Student: The target is the bacterial exodeoxyribonuclease 7 small subunit, with this sequence: MAKQEIKYEEAVAQLEAIVRRMETGELDLDSLAEELKKAQKLIKMCKDKLTKTDEEIKKMLEKEE

The starting minibinder is: SASAEELRRKLRELREKVERYREAFESGGGEPPVSEEQFEEVLEDAKELKKFAKENPLTPEDYIIAVLGAVILLQLLALMSDVDFDIEEFLAD

Predicted starting complex, target first:
């Protein structure tokens, strides 16, 4: 039972969809907790992806110097 | 209420600005990153939204939803910039 990983672009789209639901009043307080857990996961996934790439580039630049 | 509607309008404006910066970032293939000036502009707008929510008669639900919406948008924009955004610092203000 492997967990499905989503791409960065899909995670961004899901984050924006959550905000759109907040704008329209389509989220109530009971649903908000689940959406926040989802949003926190999506943000961490995006952050880990971008941080890893940045660290790889930084390493390359340090060796060039 | 009128305050809740205005708060949601402020959140929509914040989202639209973040979307414009995101679209520009993606069109350039991630270069240049979203600038510190662009992030600070959005952060200032988010702080004004939070201040509005504090100063006006809103339900706790309306306040929580709008402020968390702003946090999501700031975190998203921070991913595209070199800015280290601290959620707890924003919420403590």
């Amino acid at each position: 039972m492997a967990k499905q990983e989503i791409k960065y672009e899909e995670a961004v789209a899901q984050l924006e969809a959550i905000v759109r639901r907040m704008e329209t009043g389509e989220l109530d307080l009971d649903s908000l907790a689940e959406e926040l857990k989802k949003a926190q996961k999506l943000i961490k996934m995006c952050k880990d992806k971008l941080t890893k790439t940045d660290e790889e580039i930084k390493k390359m630049l340090e060796k060039e110097e | 209420s009128a305050s809740a509607e205005e708060l949601r309008r402020k959140l929509r404006e914040l989202r639209e600005k973040v979307e414009r910066y995101r679209e520009a970032f993606e069109s350039g293939g991630g270069e240049p990153p979203v600038s510190e000036e662009q992030f600070e502009e959005v952060l200032e707008d988010a702080k004004e939204l939070k201040k509005f929510a504090k100063e006006n008669p809103l339900t706790p639900e309306d306040y929580i939803i709008a402020v968390l919406g702003a946090v999501i948008l700031l975190q998203l924009l921070a991913l595209m910039s070199d800015v280290d955004f601290d959620i707890e610092e924003f919420l403590a203000d």

Tutor: All structures and outcomes here come from computation, not experiment.

Student: Would the E61K variant be a stronger or a weaker candidate for binding the target?

Tutor: Neither; it is predicted to be about equivalent. The mutation reverses a charge in the binder's third helix, but neither version has a reliable placement on the target. The starting design remains the running best.

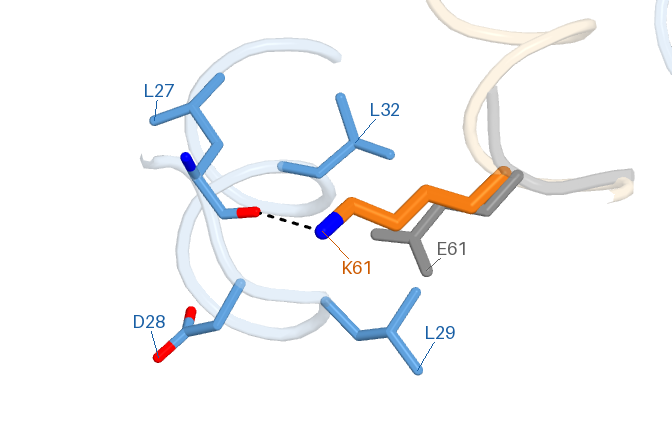
E61K near target L27, D28, L29 and L32, with the old binder laid onto the new pose, the old side chain gray, the new one orange and target residues blue. Only one of the repeated predictions is pictured each time, with dashes for its possible hydrogen bonds; the text counts only contacts that most of the models share.

Student: Does R8H+L11H+I72Y+L79I reduce the binder's affinity?

Tutor: Yes, predicted affinity decreases. These mutations in helices 1 and 3 leave the binding geometry uncertain, so contacts cannot explain the decline. They are dropped.

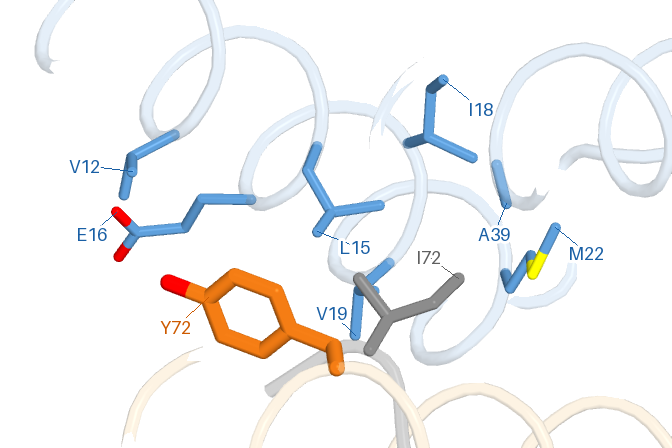
I72Y with nearby target residues, including L15, V19, M22 and A39.

Student: What does E19R do to the interaction?

Tutor: It tightens the modelled interaction greatly, and this becomes the running best. The binder now has a defined placement, although its R19, in helix 1, only grazes target E16. Replacing a negative charge near that glutamate with a positive one may relieve repulsion; the faint contact alone hardly explains so large a gain.

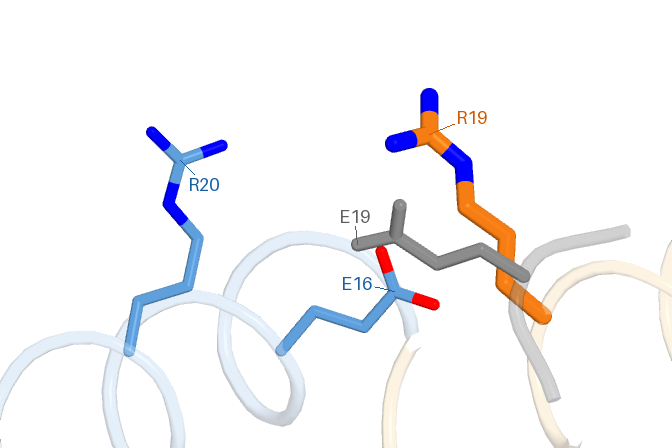
E19R beside target E16 and R20.

Student: With E19R carried forward, is R22Y+E26D+I65K+L76Y a stronger or a weaker candidate?

Tutor: Far weaker, by prediction. In the running best, binder R22 forms a salt bridge with target E16, and binder E26 hydrogen-bonds to target Y8. From helix 3, I65 rests against target M22 and L32, and L76 against target V12. The candidate changes all these side chains and loses its clear placement, so no single mutation can be blamed.

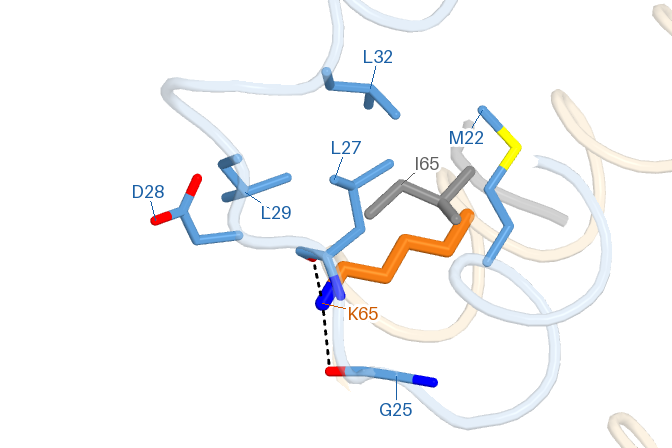
I65K with nearby target residues, including M22, D28, L29 and L32.

Student: Does E31R lower affinity for the target?

Tutor: No, computed affinity increases, and E31R joins the running best. In a binder loop, E31 has no lasting target contact, whereas R31 lies against target I57. Arginine's long side chain offers packing surface, and its charge may suit the nearby target D54.

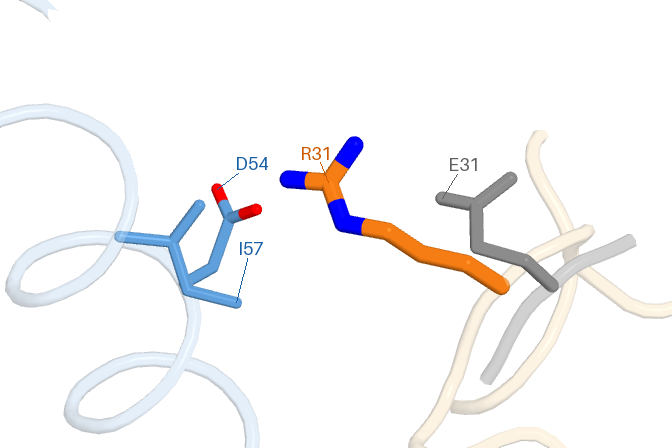
E31R beside target D54 and I57.

Student: Say what I64E does to the interaction.

Tutor: Nothing notable; the predicted interaction holds. In helix 3, I64 only brushes target L29 and L32. E64 packs against L32, presumably through its methylene groups, and binder R8 gains a hydrogen bond to the backbone of target E23. With no net advantage, the mutation is not kept.

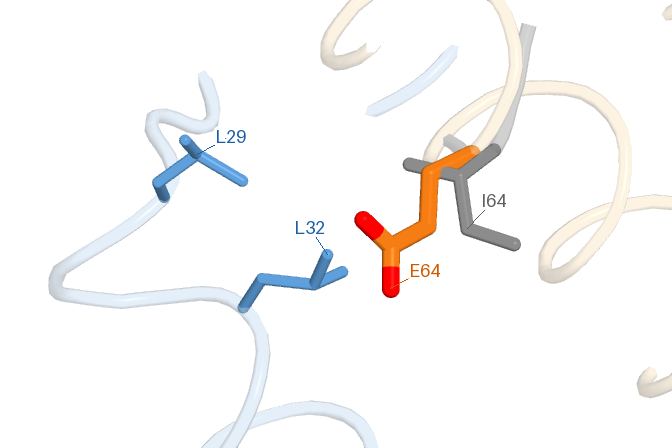
I64E beside target L29 and L32.

Student: Would R15E+R19H+R22I+I65N bind more strongly or more weakly?

Tutor: Much more weakly, the predictions say, with no dependable pose left. Binder R15 and R22 ordinarily form salt bridges with target E23 and E16, respectively. The candidate removes both, along with R19, and makes the hydrophobic position 65 polar. Stripping positive charge from a helix facing glutamates is a plausible cause, though the effects are not separated.

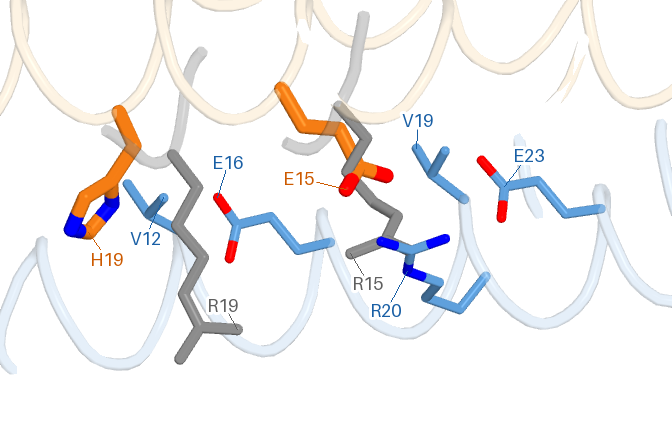
R15E and R19H with target V12, E16, V19, R20 and E23.

Student: Does R8K+E61Q+L73D+L76Y reduce affinity?

Tutor: Yes, expected affinity falls sharply, and the placement becomes uncertain. Beforehand, binder R8 touches target E23 and T24, while binder E61, L73 and L76 meet target L29, V19 and, faintly, L15. Putting a charged aspartate against valine could be costly, but any of the mutations may contribute.

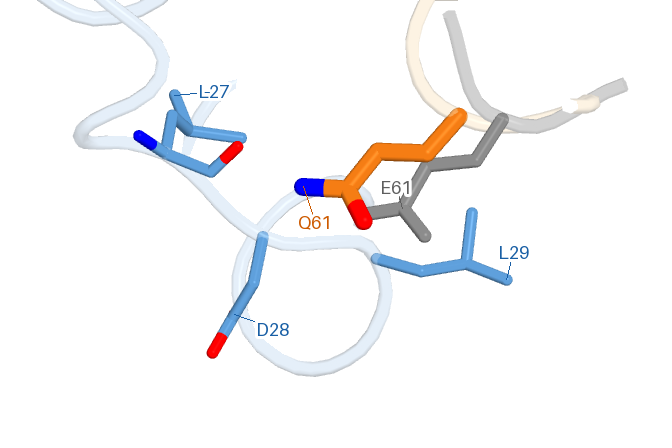
E61Q near target L27, D28 and L29, with the variant laid onto the earlier design's pose.

Student: How does R15W affect the interaction?

Tutor: It loosens the predicted interaction considerably. From helix 1, R15 packs against target V19 and pairs with target E23, despite sitting near the target's positive R20. W15 lies against target E16 instead. A bulky, neutral ring apparently cannot replace arginine's combination of packing and charge pairing, so R15 stays.

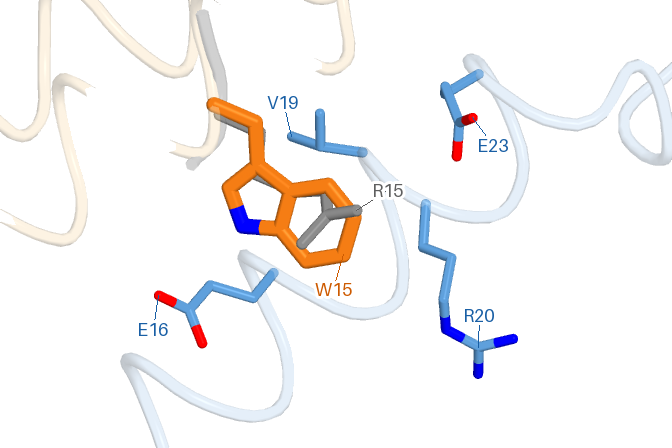
R15W with target E16, V19, R20 and E23.

Student: Is E61D a stronger or a weaker candidate?

Tutor: Neither; its computed binding is much the same. Both glutamate and the shorter aspartate rest against target L29, suggesting that this contact tolerates a small change in length. The running best keeps E61.

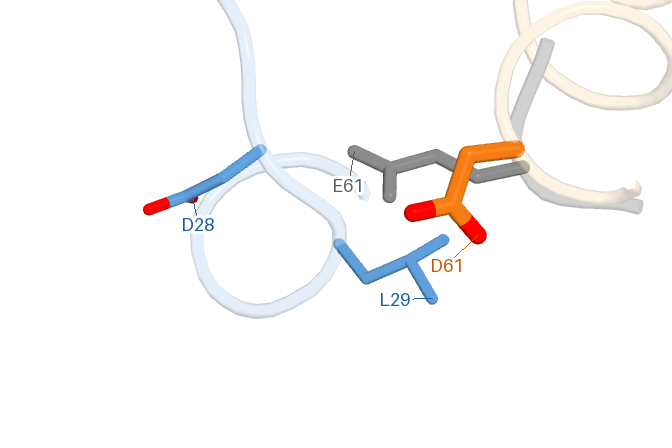
E61D beside target D28 and L29.

Student: Does R8T cost the binder any affinity?

Tutor: No, predicted affinity is steady. Early in helix 1, R8 lies against target E23 and T24. T8 gives up the T24 contact but still touches E23 and hydrogen-bonds to its backbone. The trade appears even, and it is not carried forward.

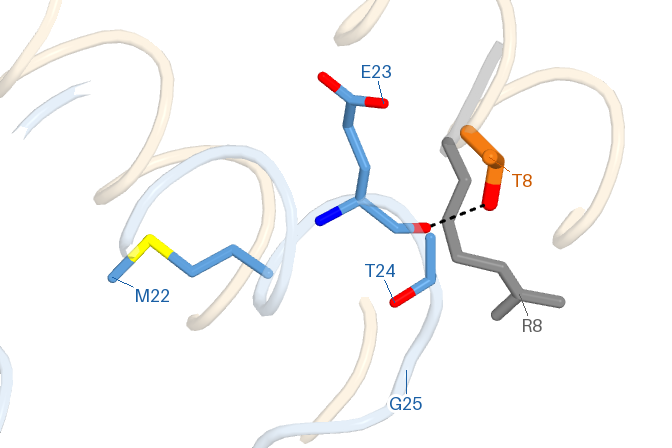
R8T with target M22, E23, T24 and G25.

Student: What happens to the interaction with Q75L?

Tutor: It is predicted to loosen greatly. In helix 3, Q75 hydrogen-bonds to target Q40 and packs against target I43. Leucine is similar in size, but its side chain cannot form hydrogen bonds, which may be why the candidate has no convincing placement.

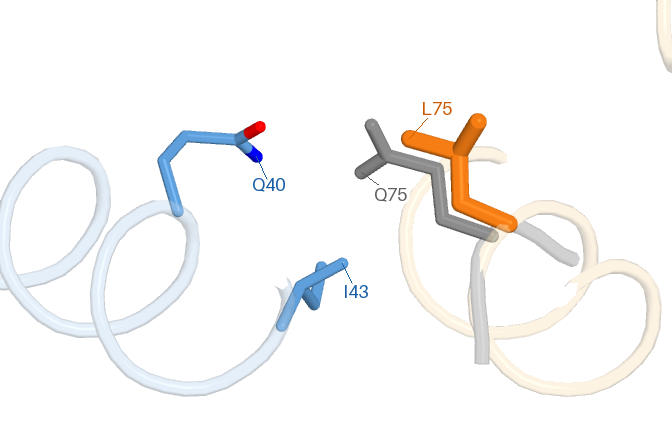
Q75L near target Q40 and I43, with the variant superimposed on the earlier design's pose.

Student: Would R22V make a stronger or a weaker binder?

Tutor: A far weaker one, as modelled. From helix 1, R22 packs against target V12 and forms the salt bridge with target E16. The short, neutral V22 scarcely reaches V12, and the bridge is gone. Binder M80 gains packing against target Y8, apparently too little to compensate.

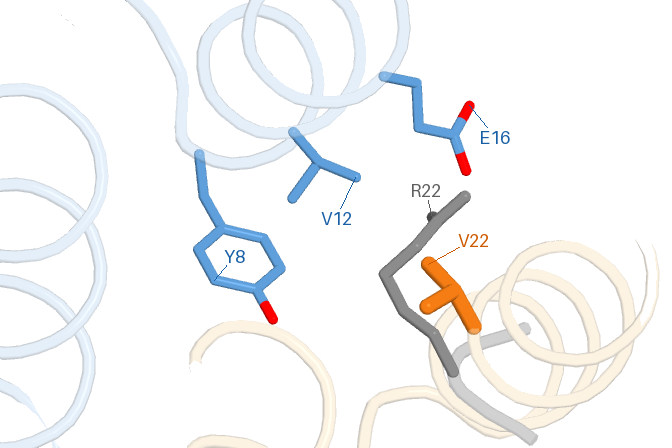
R22V with target Y8, V12 and E16.

Student: Does D93Q reduce affinity?

Tutor: No, computed affinity hardly moves. This is the binder's last residue, and neither side chain engages the target consistently. The running best is unchanged.

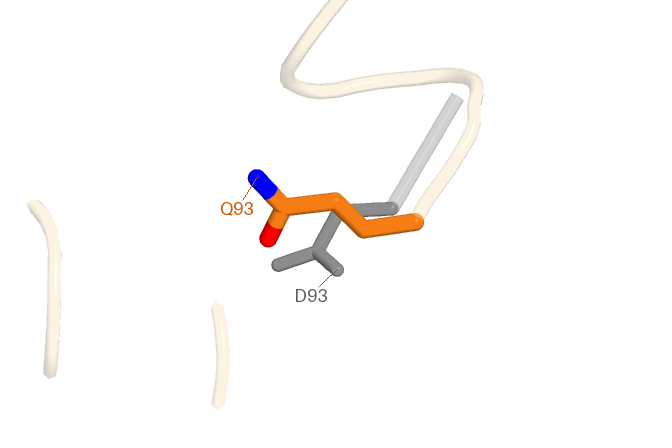
D93Q, with no target residue close enough to draw.

Student: Say what Q75V does to the interaction.

Tutor: It loosens the modelled interaction severely, leaving no trustworthy pose. Like leucine, valine lacks the amide that bonds to target Q40, suggesting that hydrophobic surface near target I43 is not enough.

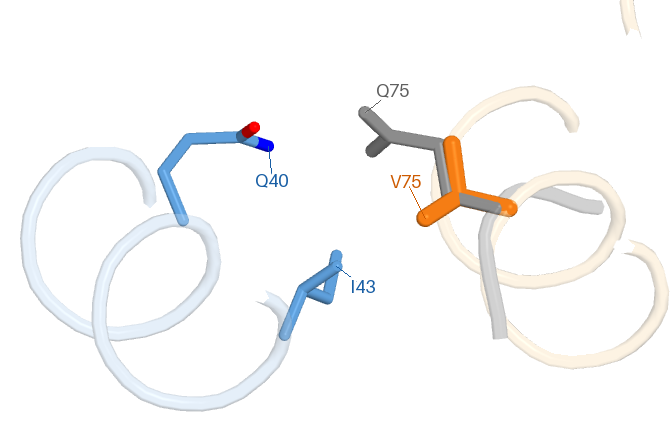
Q75V near target Q40 and I43, with the variant laid onto the earlier design's pose.

Student: And is Q75N stronger or weaker?

Tutor: Far weaker, by prediction. Asparagine retains an amide and still packs against target I43, but it is one methylene shorter, and the hydrogen bond to target Q40 disappears. The position seems to need both polarity and reach, so Q75 stays.

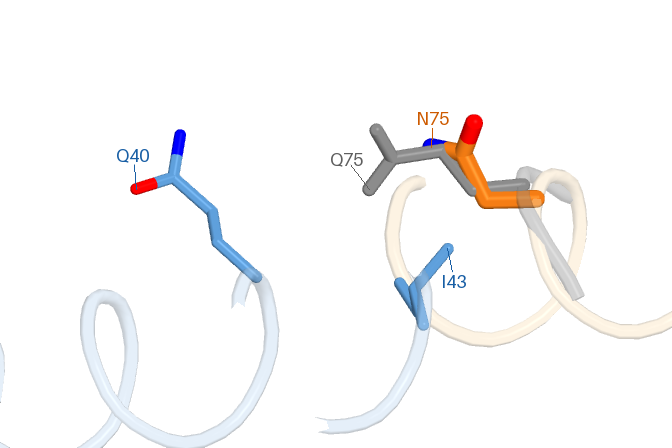
Q75N beside target Q40 and I43.

Student: Does F25Y+I65T+I72A+M80L lower affinity?

Tutor: Yes, predicted affinity drops steeply, and no reliable placement remains. In the running best, binder I72 nestles against target V19, M22 and A39, and binder I65 against target M22 and L32. Binder F25 packs against target L50, while binder M80 skims target Y8 and L50. Shrinking both isoleucines probably removes useful hydrophobic packing, though this candidate isolates neither mutation.

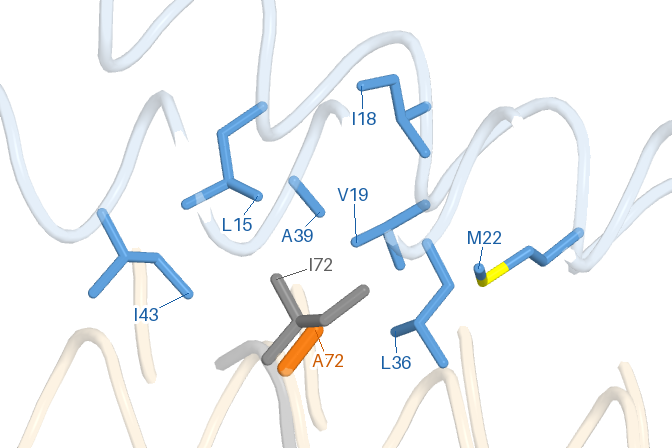
I72A with surrounding target residues, including V19, M22, L36 and A39.

Student: What does G28S+G30L+P57G+L79V do to the interaction?

Tutor: It tightens the predicted interaction, and the whole set enters the running best. In the binder's loop, L30 reaches target L50 and T53, where glycine has no lasting contact. In helix 3, V79 keeps leucine's contact with target K47 but loses target C46. Binder positions 28 and 57 have no steady target partner before or after.

Elsewhere, binder I72 and L76 gain packing against target L36 and L15, respectively, while binder I65 loses target L32. The added hydrophobic contact from L30 is a reasonable explanation, but the credit belongs to the combination.

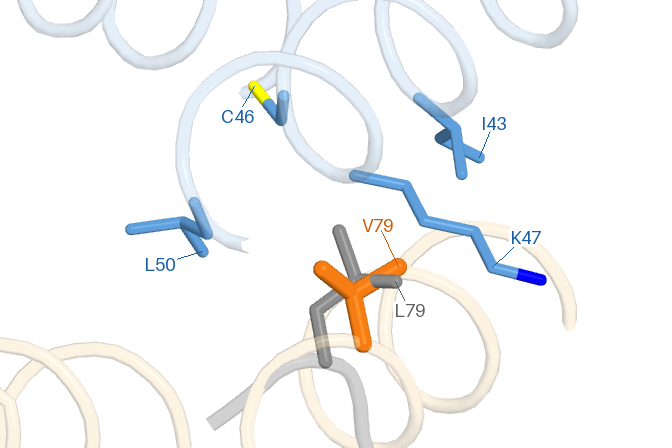
L79V with target I43, C46, K47 and L50.

Student: Would adding S3A give a stronger or a weaker candidate?

Tutor: Neither; expected binding is about equal. Near the start of helix 1, neither serine nor alanine holds a target contact. Binder E61 loses a hydrogen bond to the backbone of target L29, with no evident cost. S3A is not kept.

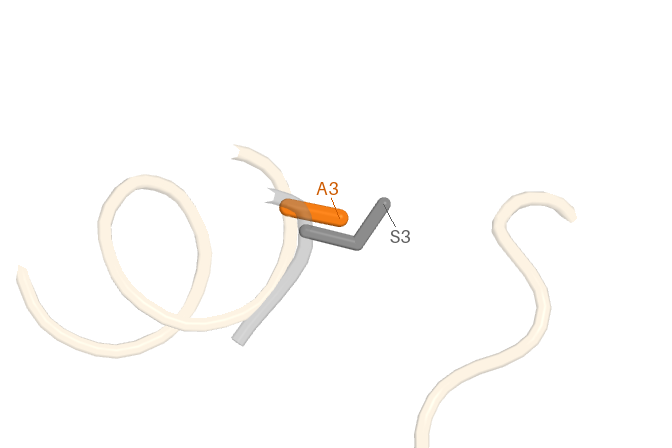
S3A, with no target residue near enough to show.

Student: Which design is best overall?

Tutor: The one carrying E19R+G28S+G30L+E31R+P57G+L79V, which has a confidently modelled interface and is predicted to bind far better than the start. Its sequence is: SASAEELRRKLRELREKVRRYREAFESSGLRPPVSEEQFEEVLEDAKELKKFAKENGLTPEDYIIAVLGAVILLQLLAVMSDVDFDIEEFLAD

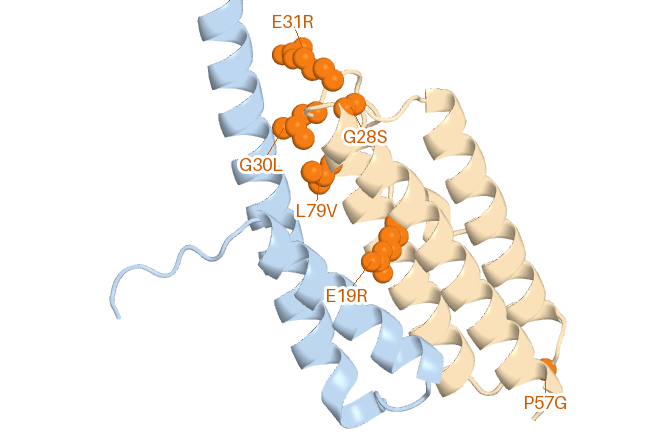
The whole final complex, with the target pale blue, the binder pale orange and side chains that differ from the start as orange spheres.

Student: What does this target want from a binder?

Tutor: The predictions favor long, positive side chains facing its acidic residues. In the final design, binder R15, R22 and R31 form salt bridges with target E23, E16 and D54, respectively. Arginine is also strongly preferred to glutamate at binder position 19, despite making little direct contact.

They also favor hydrophobic cover for the target's helices. Binder L11, I72 and L73 gather around target V19, with I72 extending to target M22, L36 and A39. Binder I65, L68 and L76 meet target M22, L32 and L15, respectively, and binder F25, L30 and M80 surround target L50. Support for these comes from contacts and combined mutations, so their individual importance is less certain.

Among the hydrogen bonds, binder E26 reaches target Y8, and binder position 75 appears to need glutamine's length and amide to reach target Q40. Binder positions 3, 8, 61, 64 and 93 tolerate the single mutations tried. The predictions argue against giving up the arginine salt bridges at 15 and 22, shortening Q75 or making it hydrophobic, and, more tentatively, putting small or charged residues at 65, 72 and 73.